The surface in question was a mostly helical patch on a ribosomal protein L7Ae/L30e/S12e/Gadd45 domain-containing protein from limpets (Patellogastropoda). It mixed aliphatic and aromatic side chains with polar and acidic ones. Every judgment about binding here rested on a computed assessment of a predicted complex, with nothing measured.

The target, possibly a single domain of that protein: MTLEEVCECNAMDANEKKFVNIGRVTAEIVWQSLEKGRLWCGGYELANLIKSTDNLMFCLLPEVPDSNVTASIEHTLIQAICWENNIRILRVNNRESLSKLLCGRHRKKNKNENSQKVSCVLLEYPHGKLSTEESEVYDFYKWIKVTGQSSSRIIQLPV

The starting design, a 92-residue minibinder: DQIDERARRLERRLKRLLKDMKLFKREAKNDGGGGDPEEIKKAFKFVEKFANHLNERADRFLEKVEKKGLVDSERIKKIKDAQKELKKLIKQ

Backbone model:
């Protein structure tokens, strides 16, 4: 182990503490985006949107069990589209938590709960400057990208 | 070589998508009763739309690189073969 390797580990520890609440901050940007009409859901919608806009900032991609073959294929294809179109992927814990997040703040109890199970959530850039929370999530994304954690770091949503 | 790496990545993505589409069709046909039929239908439409998107991107890439000789002709053939097979699966 070299001195350079030791220094890199120390930097990661400092950022680990900085982002301890990333799940709550991520939930906040979802609510902000939903309230402002900048939120879209689903892989089918993603495939449509990339033909008409370059304005997608994040894709929240929930983990799915390997035993669900069709969901796993969908998950893989959403990742591929995002990489091809330079859309930043933020991995989140599961589809249920993401769906509950969309329901819990701005919707009355509704009969179509199953229609809100989503394969991903797409967040557009705001018209102006990023909110404090959007900036924090963006900093988190940069941190996991630089440290090689993009495939292993999963955000735990607060639901 | 960035262009050659892009060609290799495109070939890998096309081949992976072929494998995934074949598996998806088999799973949806054999035991589709295990999943929600509407969710399977939506997922299949997404897979099909992505396949069309990837083919279009491949066409644009090949137009740029083939005439300039920037990518090995055997790799170009592999990409085109994968596209043809993918288009065949989409039409099924």
């Amino acid at each position: 182990m070299t001195l350079e390797e030791v220094c890199e580990c120390n930097a990661m520890d400092a950022n680990e503490k900085k982002f301890v609440n990333i799940g709550r901050v991520t939930a906040e940007i979802v609510w902000q985006s939903l309230e402002k009409g900048r939120l879209w859901c689903g892989g089918y919608e993603l495939a449509n949107l990339i033909k008409s806009t370059d304005n997608l900032m994040f894709c929240l991609l929930p983990e799915v069990p390997d035993s669900n073959v069709t969901a796993s294929i969908e998950h893989t294809l959403i990742q591929a589209i995002c990489w091809e179109n330079n859309i930043r992927i933020l991995r989140v814990n599961n589809r249920e938590s993401l769906s509950k997040l969309l329901c819990g703040r701005h919707r009355k109890k509704n009969k179509n709960e199953n229609s809100q199970k989503v394969s991903c959530v797409l967040l557009e850039y705001p018209h102006g400057k990023l909110s404090t929370e959007e900036s924090e999530v963006y900093d988190f994304y940069k941190w996991i990208k630089v440290t090689g954690q993009s495939s292993s770091r999963i955000i735990q949503l607060p639901v | 070589d960035q262009i050659d790496e892009r060609a290799r990545r495109l070939e890998r993505r096309l081949k992976r998508l072929l494998k995934d589409m074949k598996l998806f069709k088999r799973e949806a046909k054999n035991d589709g009763g295990g999943g929600d039929p509407e969710e399977i239908k939506k997922a299949f439409k997404f897979v099909e739309k992505f396949a069309n998107h990837l083919n279009e991107r491949a066409d644009r890439f090949l137009e740029k690189v083939e005439k300039k000789g920037l990518v090995d002709s055997e790799r170009i053939k592999k990409i085109k073969d994968a596209q043809k097979e993918l288009k065949k699966l989409i039409k099924q």

Each candidate was made from the working design, the best one so far. Initially that was the starting design, which could not be placed reliably on the target.

The first candidate, F46V+H53F, was predicted to impair binding. It removed an aromatic ring at one position of binder helix 2 and put a more hydrophobic ring at another. Neither version had a dependable pose, so no contact could explain the result.

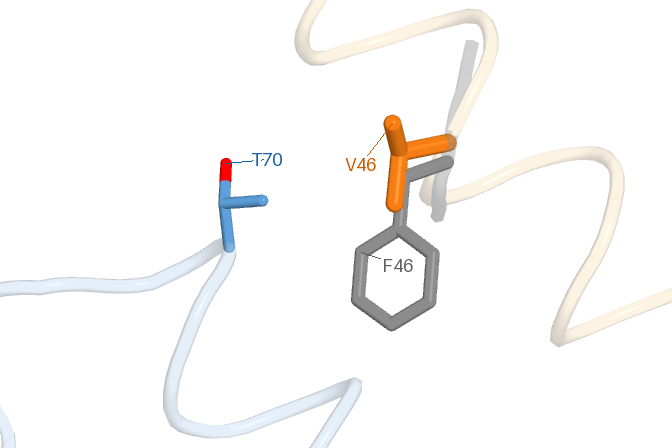
F46V near target T70, with the old side chain gray, the new one orange and target residues blue. These views use one predicted model apiece and draw its polar contacts as dashes; only those that persist from model to model count as bonds in the text.

With R13M+R16N+F50W+R57K, predicted affinity stayed about level. Binder helix 1 lost two positive charges and helix 2 gained a larger ring, but the placement remained uncertain and the changes were dropped.

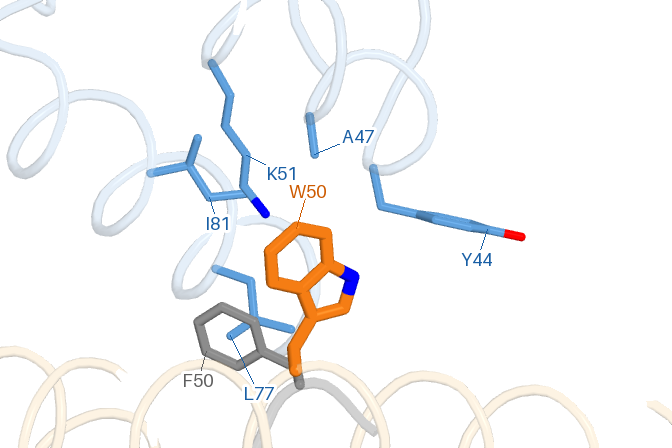
F50W with target Y44, A47, K51, L77 and I81.

F24W+K45F+F50I+R57Y underperformed in silico. It enlarged a ring on helix 1 and traded two charges on helix 2 for aromatics, yet the extra hydrophobic surface produced no settled binding mode.

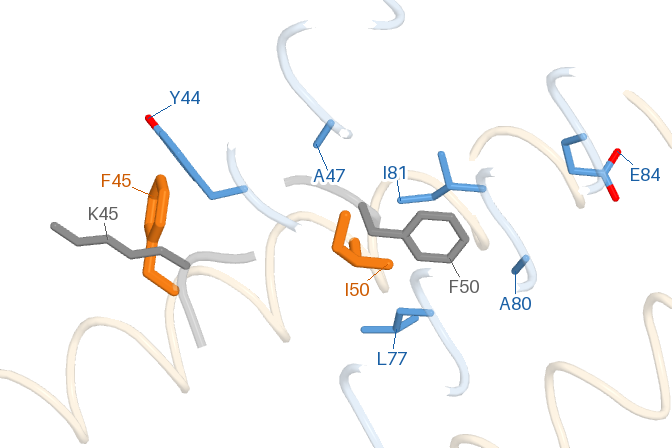
F50I and K45F with target Y44, L77, I81 and E84.

Under L23A+K45R+F46Y+K49H, the modelled interaction got weaker. A helix 1 leucine was trimmed, two helix 2 lysines were replaced, and the ring at binder position 46 gained a hydroxyl. Without trustworthy contacts, the cause stayed open.

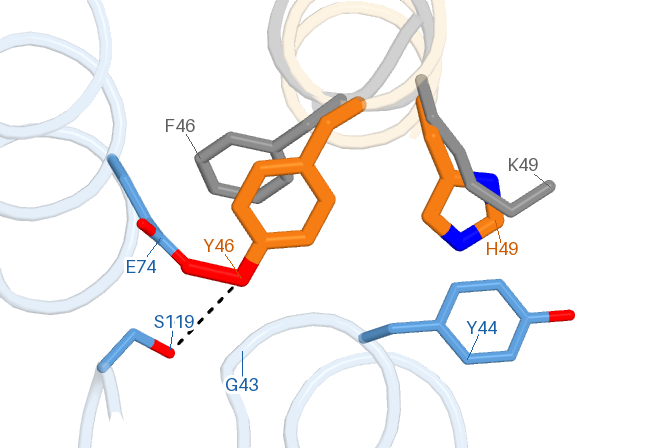
F46Y and K49H with target G43, Y44 and E74.

Next came R16T+L17F+F46L+F50M, and predicted affinity decreased. Helix 2 gave up two rings for nonaromatic hydrophobic side chains while helix 1 gained one, with the docking still unresolved.

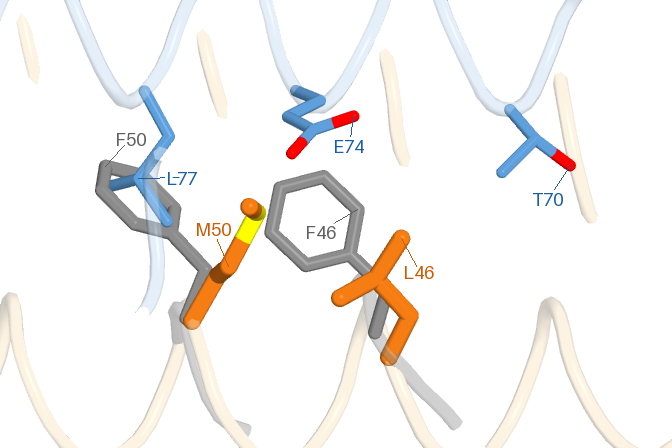
F46L and F50M with target T70, E74 and L77.

A43L alone left the modelled interaction essentially unchanged. A longer hydrophobic side chain at this helix 2 position was not enough to settle the binder, and it was not kept.

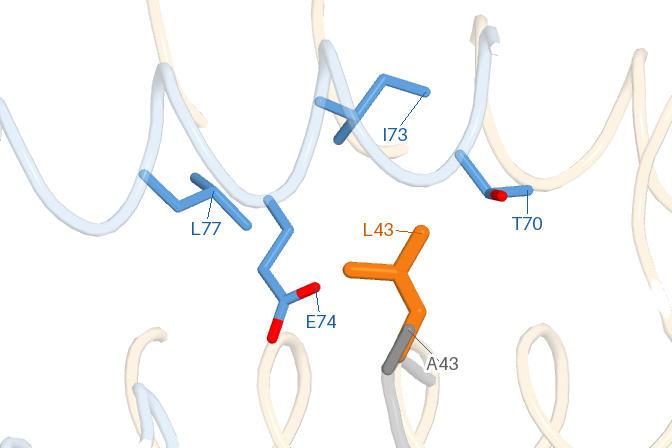
A43L with target T70, I73, E74 and L77.

R16H+A43R+K49Y+F50E was predicted to impair binding. Charges replaced two nonpolar residues on helix 2, which might have spoiled a hydrophobic face, though there was no reliable pose to support that reading.

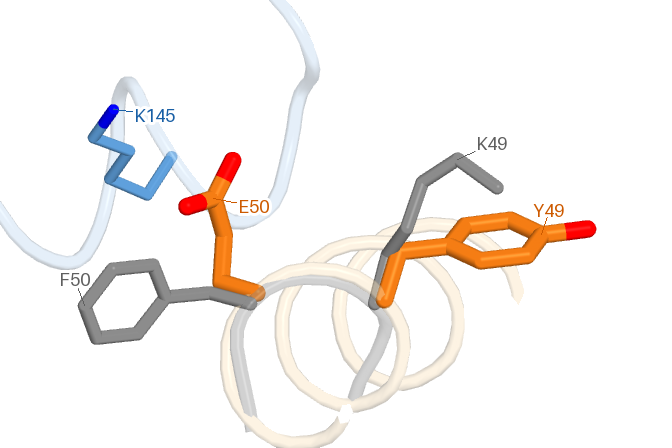
K49Y and F50E with target K145.

R13Y outperformed the starting design in silico and became the working design. The binder now took a defined position, with Y13 of helix 1 resting against target Q79 and A80. A flat ring plausibly covered the small alanine and its neighbour better than a flexible, charged arginine could.

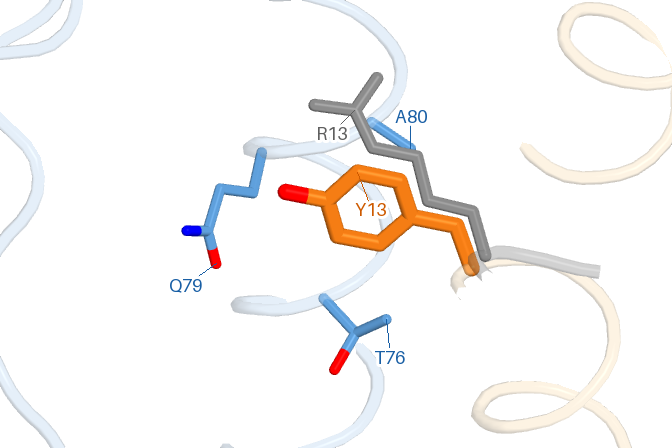
R13Y with target T76, Q79 and A80.

On that background, R6D+R9T+D20Q+H53R made the modelled interaction stronger, and all four changes were carried forward. Binder D20 on helix 1 had only touched target I73. The longer, neutral Q20 lay against target S72 and I73 and hydrogen bonded to both T76 and the S72 backbone, a role suited to an amide that can donate and accept.

Binder D6 and T9 stayed on target W83, as the arginines had, and binder L10 and Y13 joined them, while binder E27 reached target V69. There were apparent costs too. The salt bridge from binder R6 to target E84 disappeared, binder position 53 left target I50 and I81 for the like-charged K51, and binder F46 lost target G43, E74 and a backbone hydrogen bond to Y44. The net gain could not be assigned to any one change.

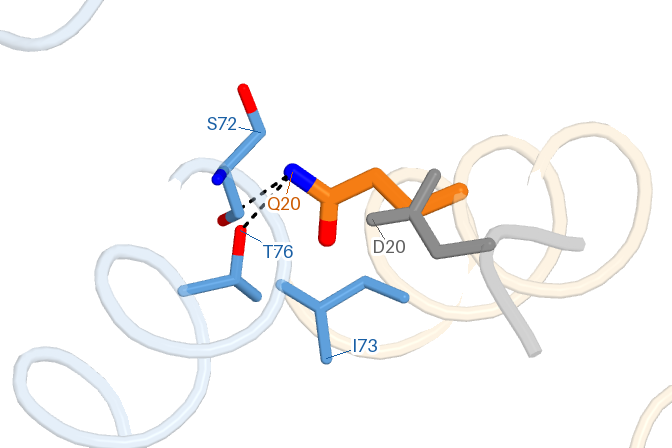
D20Q with target S72, I73 and T76.

L10K decreased predicted affinity. The helix 1 leucine had leaned on target W83, whereas the lysine formed a salt bridge with target E84, and binder A43 picked up target T70. An ion pair, which competes with water, apparently did not repay the loss of nonpolar contact with the tryptophan.

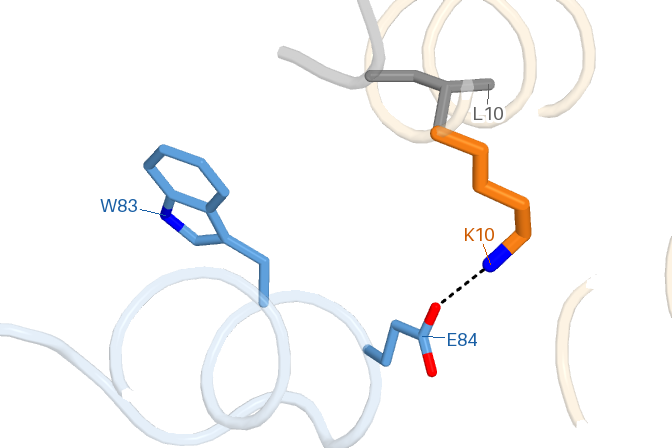
L10K with target W83 and E84.

After Y13Q, the modelled interaction got far weaker. The binder's tyrosine had spanned target Q79, A80 and W83, and with glutamine the binder no longer docked convincingly. A polar tip without the ring seemed insufficient.

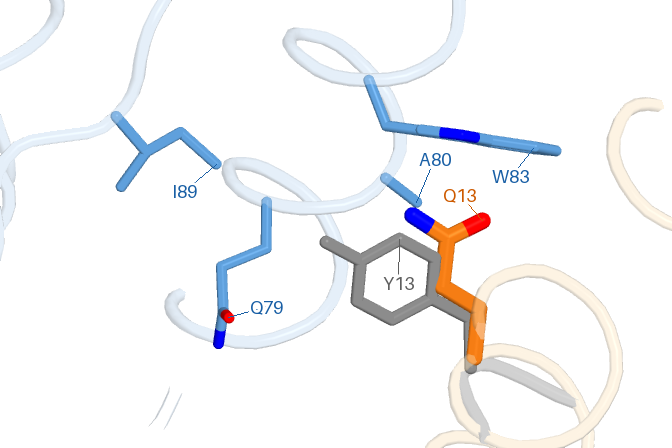
Y13Q with target Q79, A80 and W83.

Y13S was predicted to impair binding severely, and the pose again became uncertain. Serine kept a hydroxyl but was presumably much too short to cover the target surface that tyrosine had.

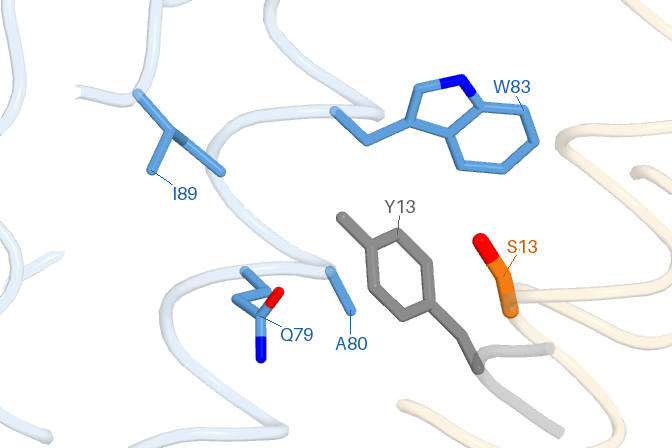
Y13S with target Q79, A80 and W83.

Y13H underperformed in silico by a wide margin. Histidine still met target Q79, A80 and W83, and binder R57 even gained contact with W83, so the contacts alone did not explain the drop. Perhaps the smaller, more polar ring buried less favorably against the same partners. The working design kept Y13.

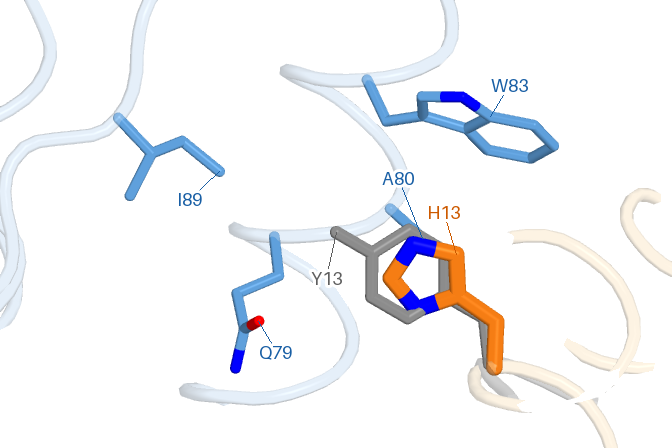
Y13H with target Q79, A80 and W83.

For T9I+Q20E+F46W+V65A, predicted affinity decreased. Binder E20 retained the hydrogen bond to target T76 but lost the one to the S72 backbone, possibly because a carboxylate has no hydrogen to donate. Binder W46 touched only target Y44, where phenylalanine had also reached L77. Binder position 9 stayed on target W83, now joined by R57, and position 65 had no lasting target contact either way. Either lost interaction could have mattered.

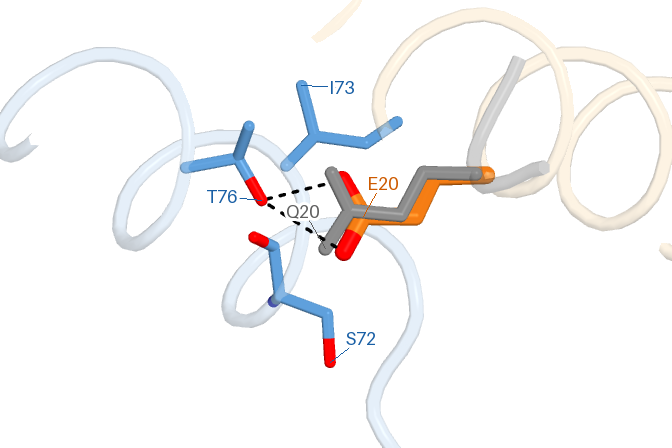
Q20E with target S72, I73 and T76.

Y13E+R16V+L17K+Q20E made the modelled interaction much weaker and left no credible pose. All four sat on the contact face of helix 1, where R16 had lain against target T76 and L17 against target L77. Losing the tyrosine might have sufficed, judging by the single changes there, and a lysine facing a leucine probably added to the damage.

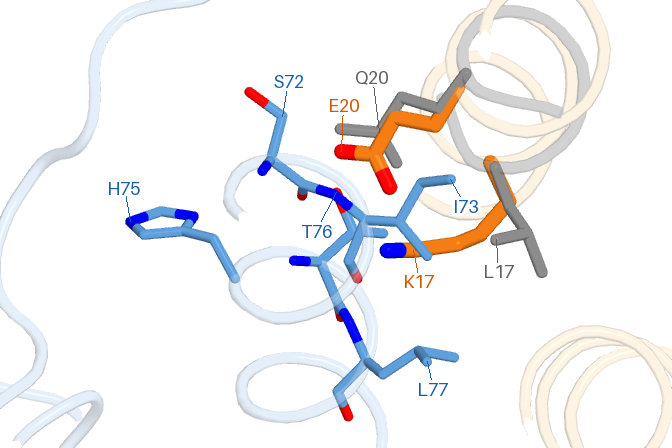
Q20E and L17K with target S72, I73, T76 and L77.

With G32E+K45D+F46M+L54A, predicted affinity fell sharply and the binder lost its defined placement. Of these binder residues, only F46 had consistently touched the target, at Y44 and L77. Removing its ring was one plausible cause, although replacing a loop glycine or shortening L54 on helix 2 could also have disturbed the binder's own fold.

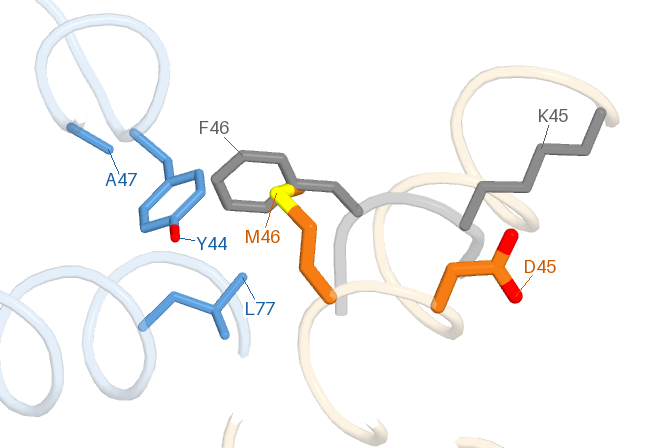
F46M and K45D with target Y44, A47 and L77.

A43L+F46W was predicted to improve binding greatly and became the working design. On helix 2, A43 had only grazed target Y44, but L43 settled against target Y44, T70 and I73. Binder W46 kept the phenylalanine's partners, target Y44 and L77, and extended its larger ring to G43, E74, I78 and I81. Elsewhere, binder F24 reached target T70, binder R57 reached target W83, and binder R53 no longer sat close to target K51.

Both changes had appeared before, A43L to no effect in a binder lacking a settled pose, and F46W in a candidate that underperformed. The two larger side chains may have filled this mostly hydrophobic patch cooperatively, but neither was tried alone on this background, so the credit belonged to the pair.

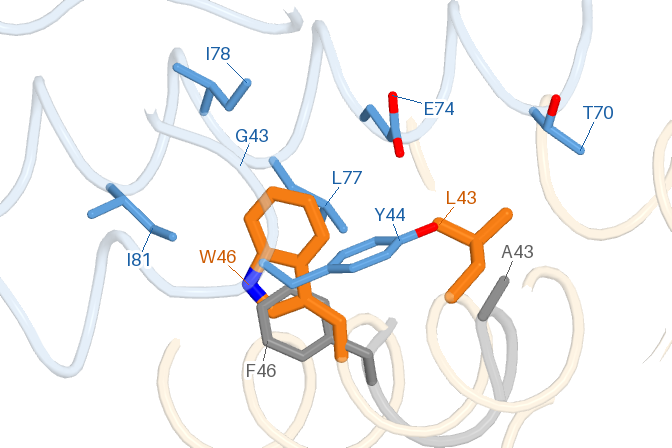
F46W and A43L with target G43, Y44, T70, E74, L77, I78 and I81.

That candidate was the best overall, carrying R6D+R9T+R13Y+D20Q+A43L+F46W+H53R and far outperforming the starting design in silico.

Its sequence: DQIDEDARTLERYLKRLLKQMKLFKREAKNDGGGGDPEEIKKLFKWVEKFANRLNERADRFLEKVEKKGLVDSERIKKIKDAQKELKKLIKQ

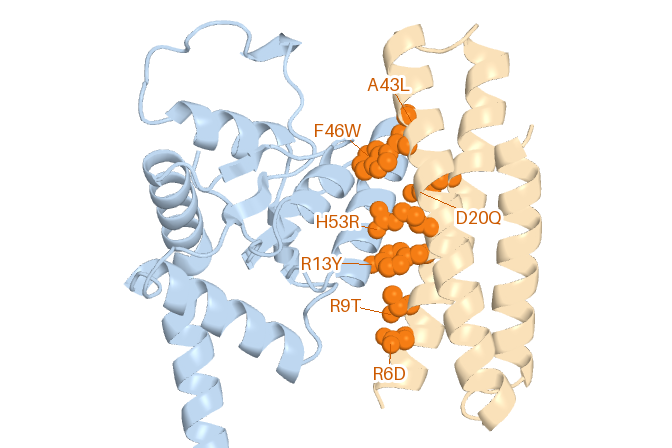
The whole final complex, with the target pale blue, the binder pale orange and side chains that differ from the start as orange spheres.

Taken together, the predictions favored two binder helices, each bringing an aromatic anchor to the target. Helix 1 did best with tyrosine at position 13, against target Q79, A80 and W83, and with leucine at 10 beside W83. Glutamine at 20 supplied hydrogen bonds to target S72 and T76, though its contribution was never isolated. Binder L17, L23 and F24 continued the nonpolar face, with L17 on target L77 and the other two around V69.

On helix 2, the predictions favored leucine at 43 together with tryptophan at 46, covering target Y44 and the nearby aliphatic residues. In the best model, binder F50 lay over target L77, A80 and I81, and binder R53 formed a salt bridge with target E84. The predictions argued against smaller or more polar residues at binder position 13, against trading the hydrophobic contact at 10 for a salt bridge, and, less certainly, against putting a charge at 17 or 20 or removing the ring at 46.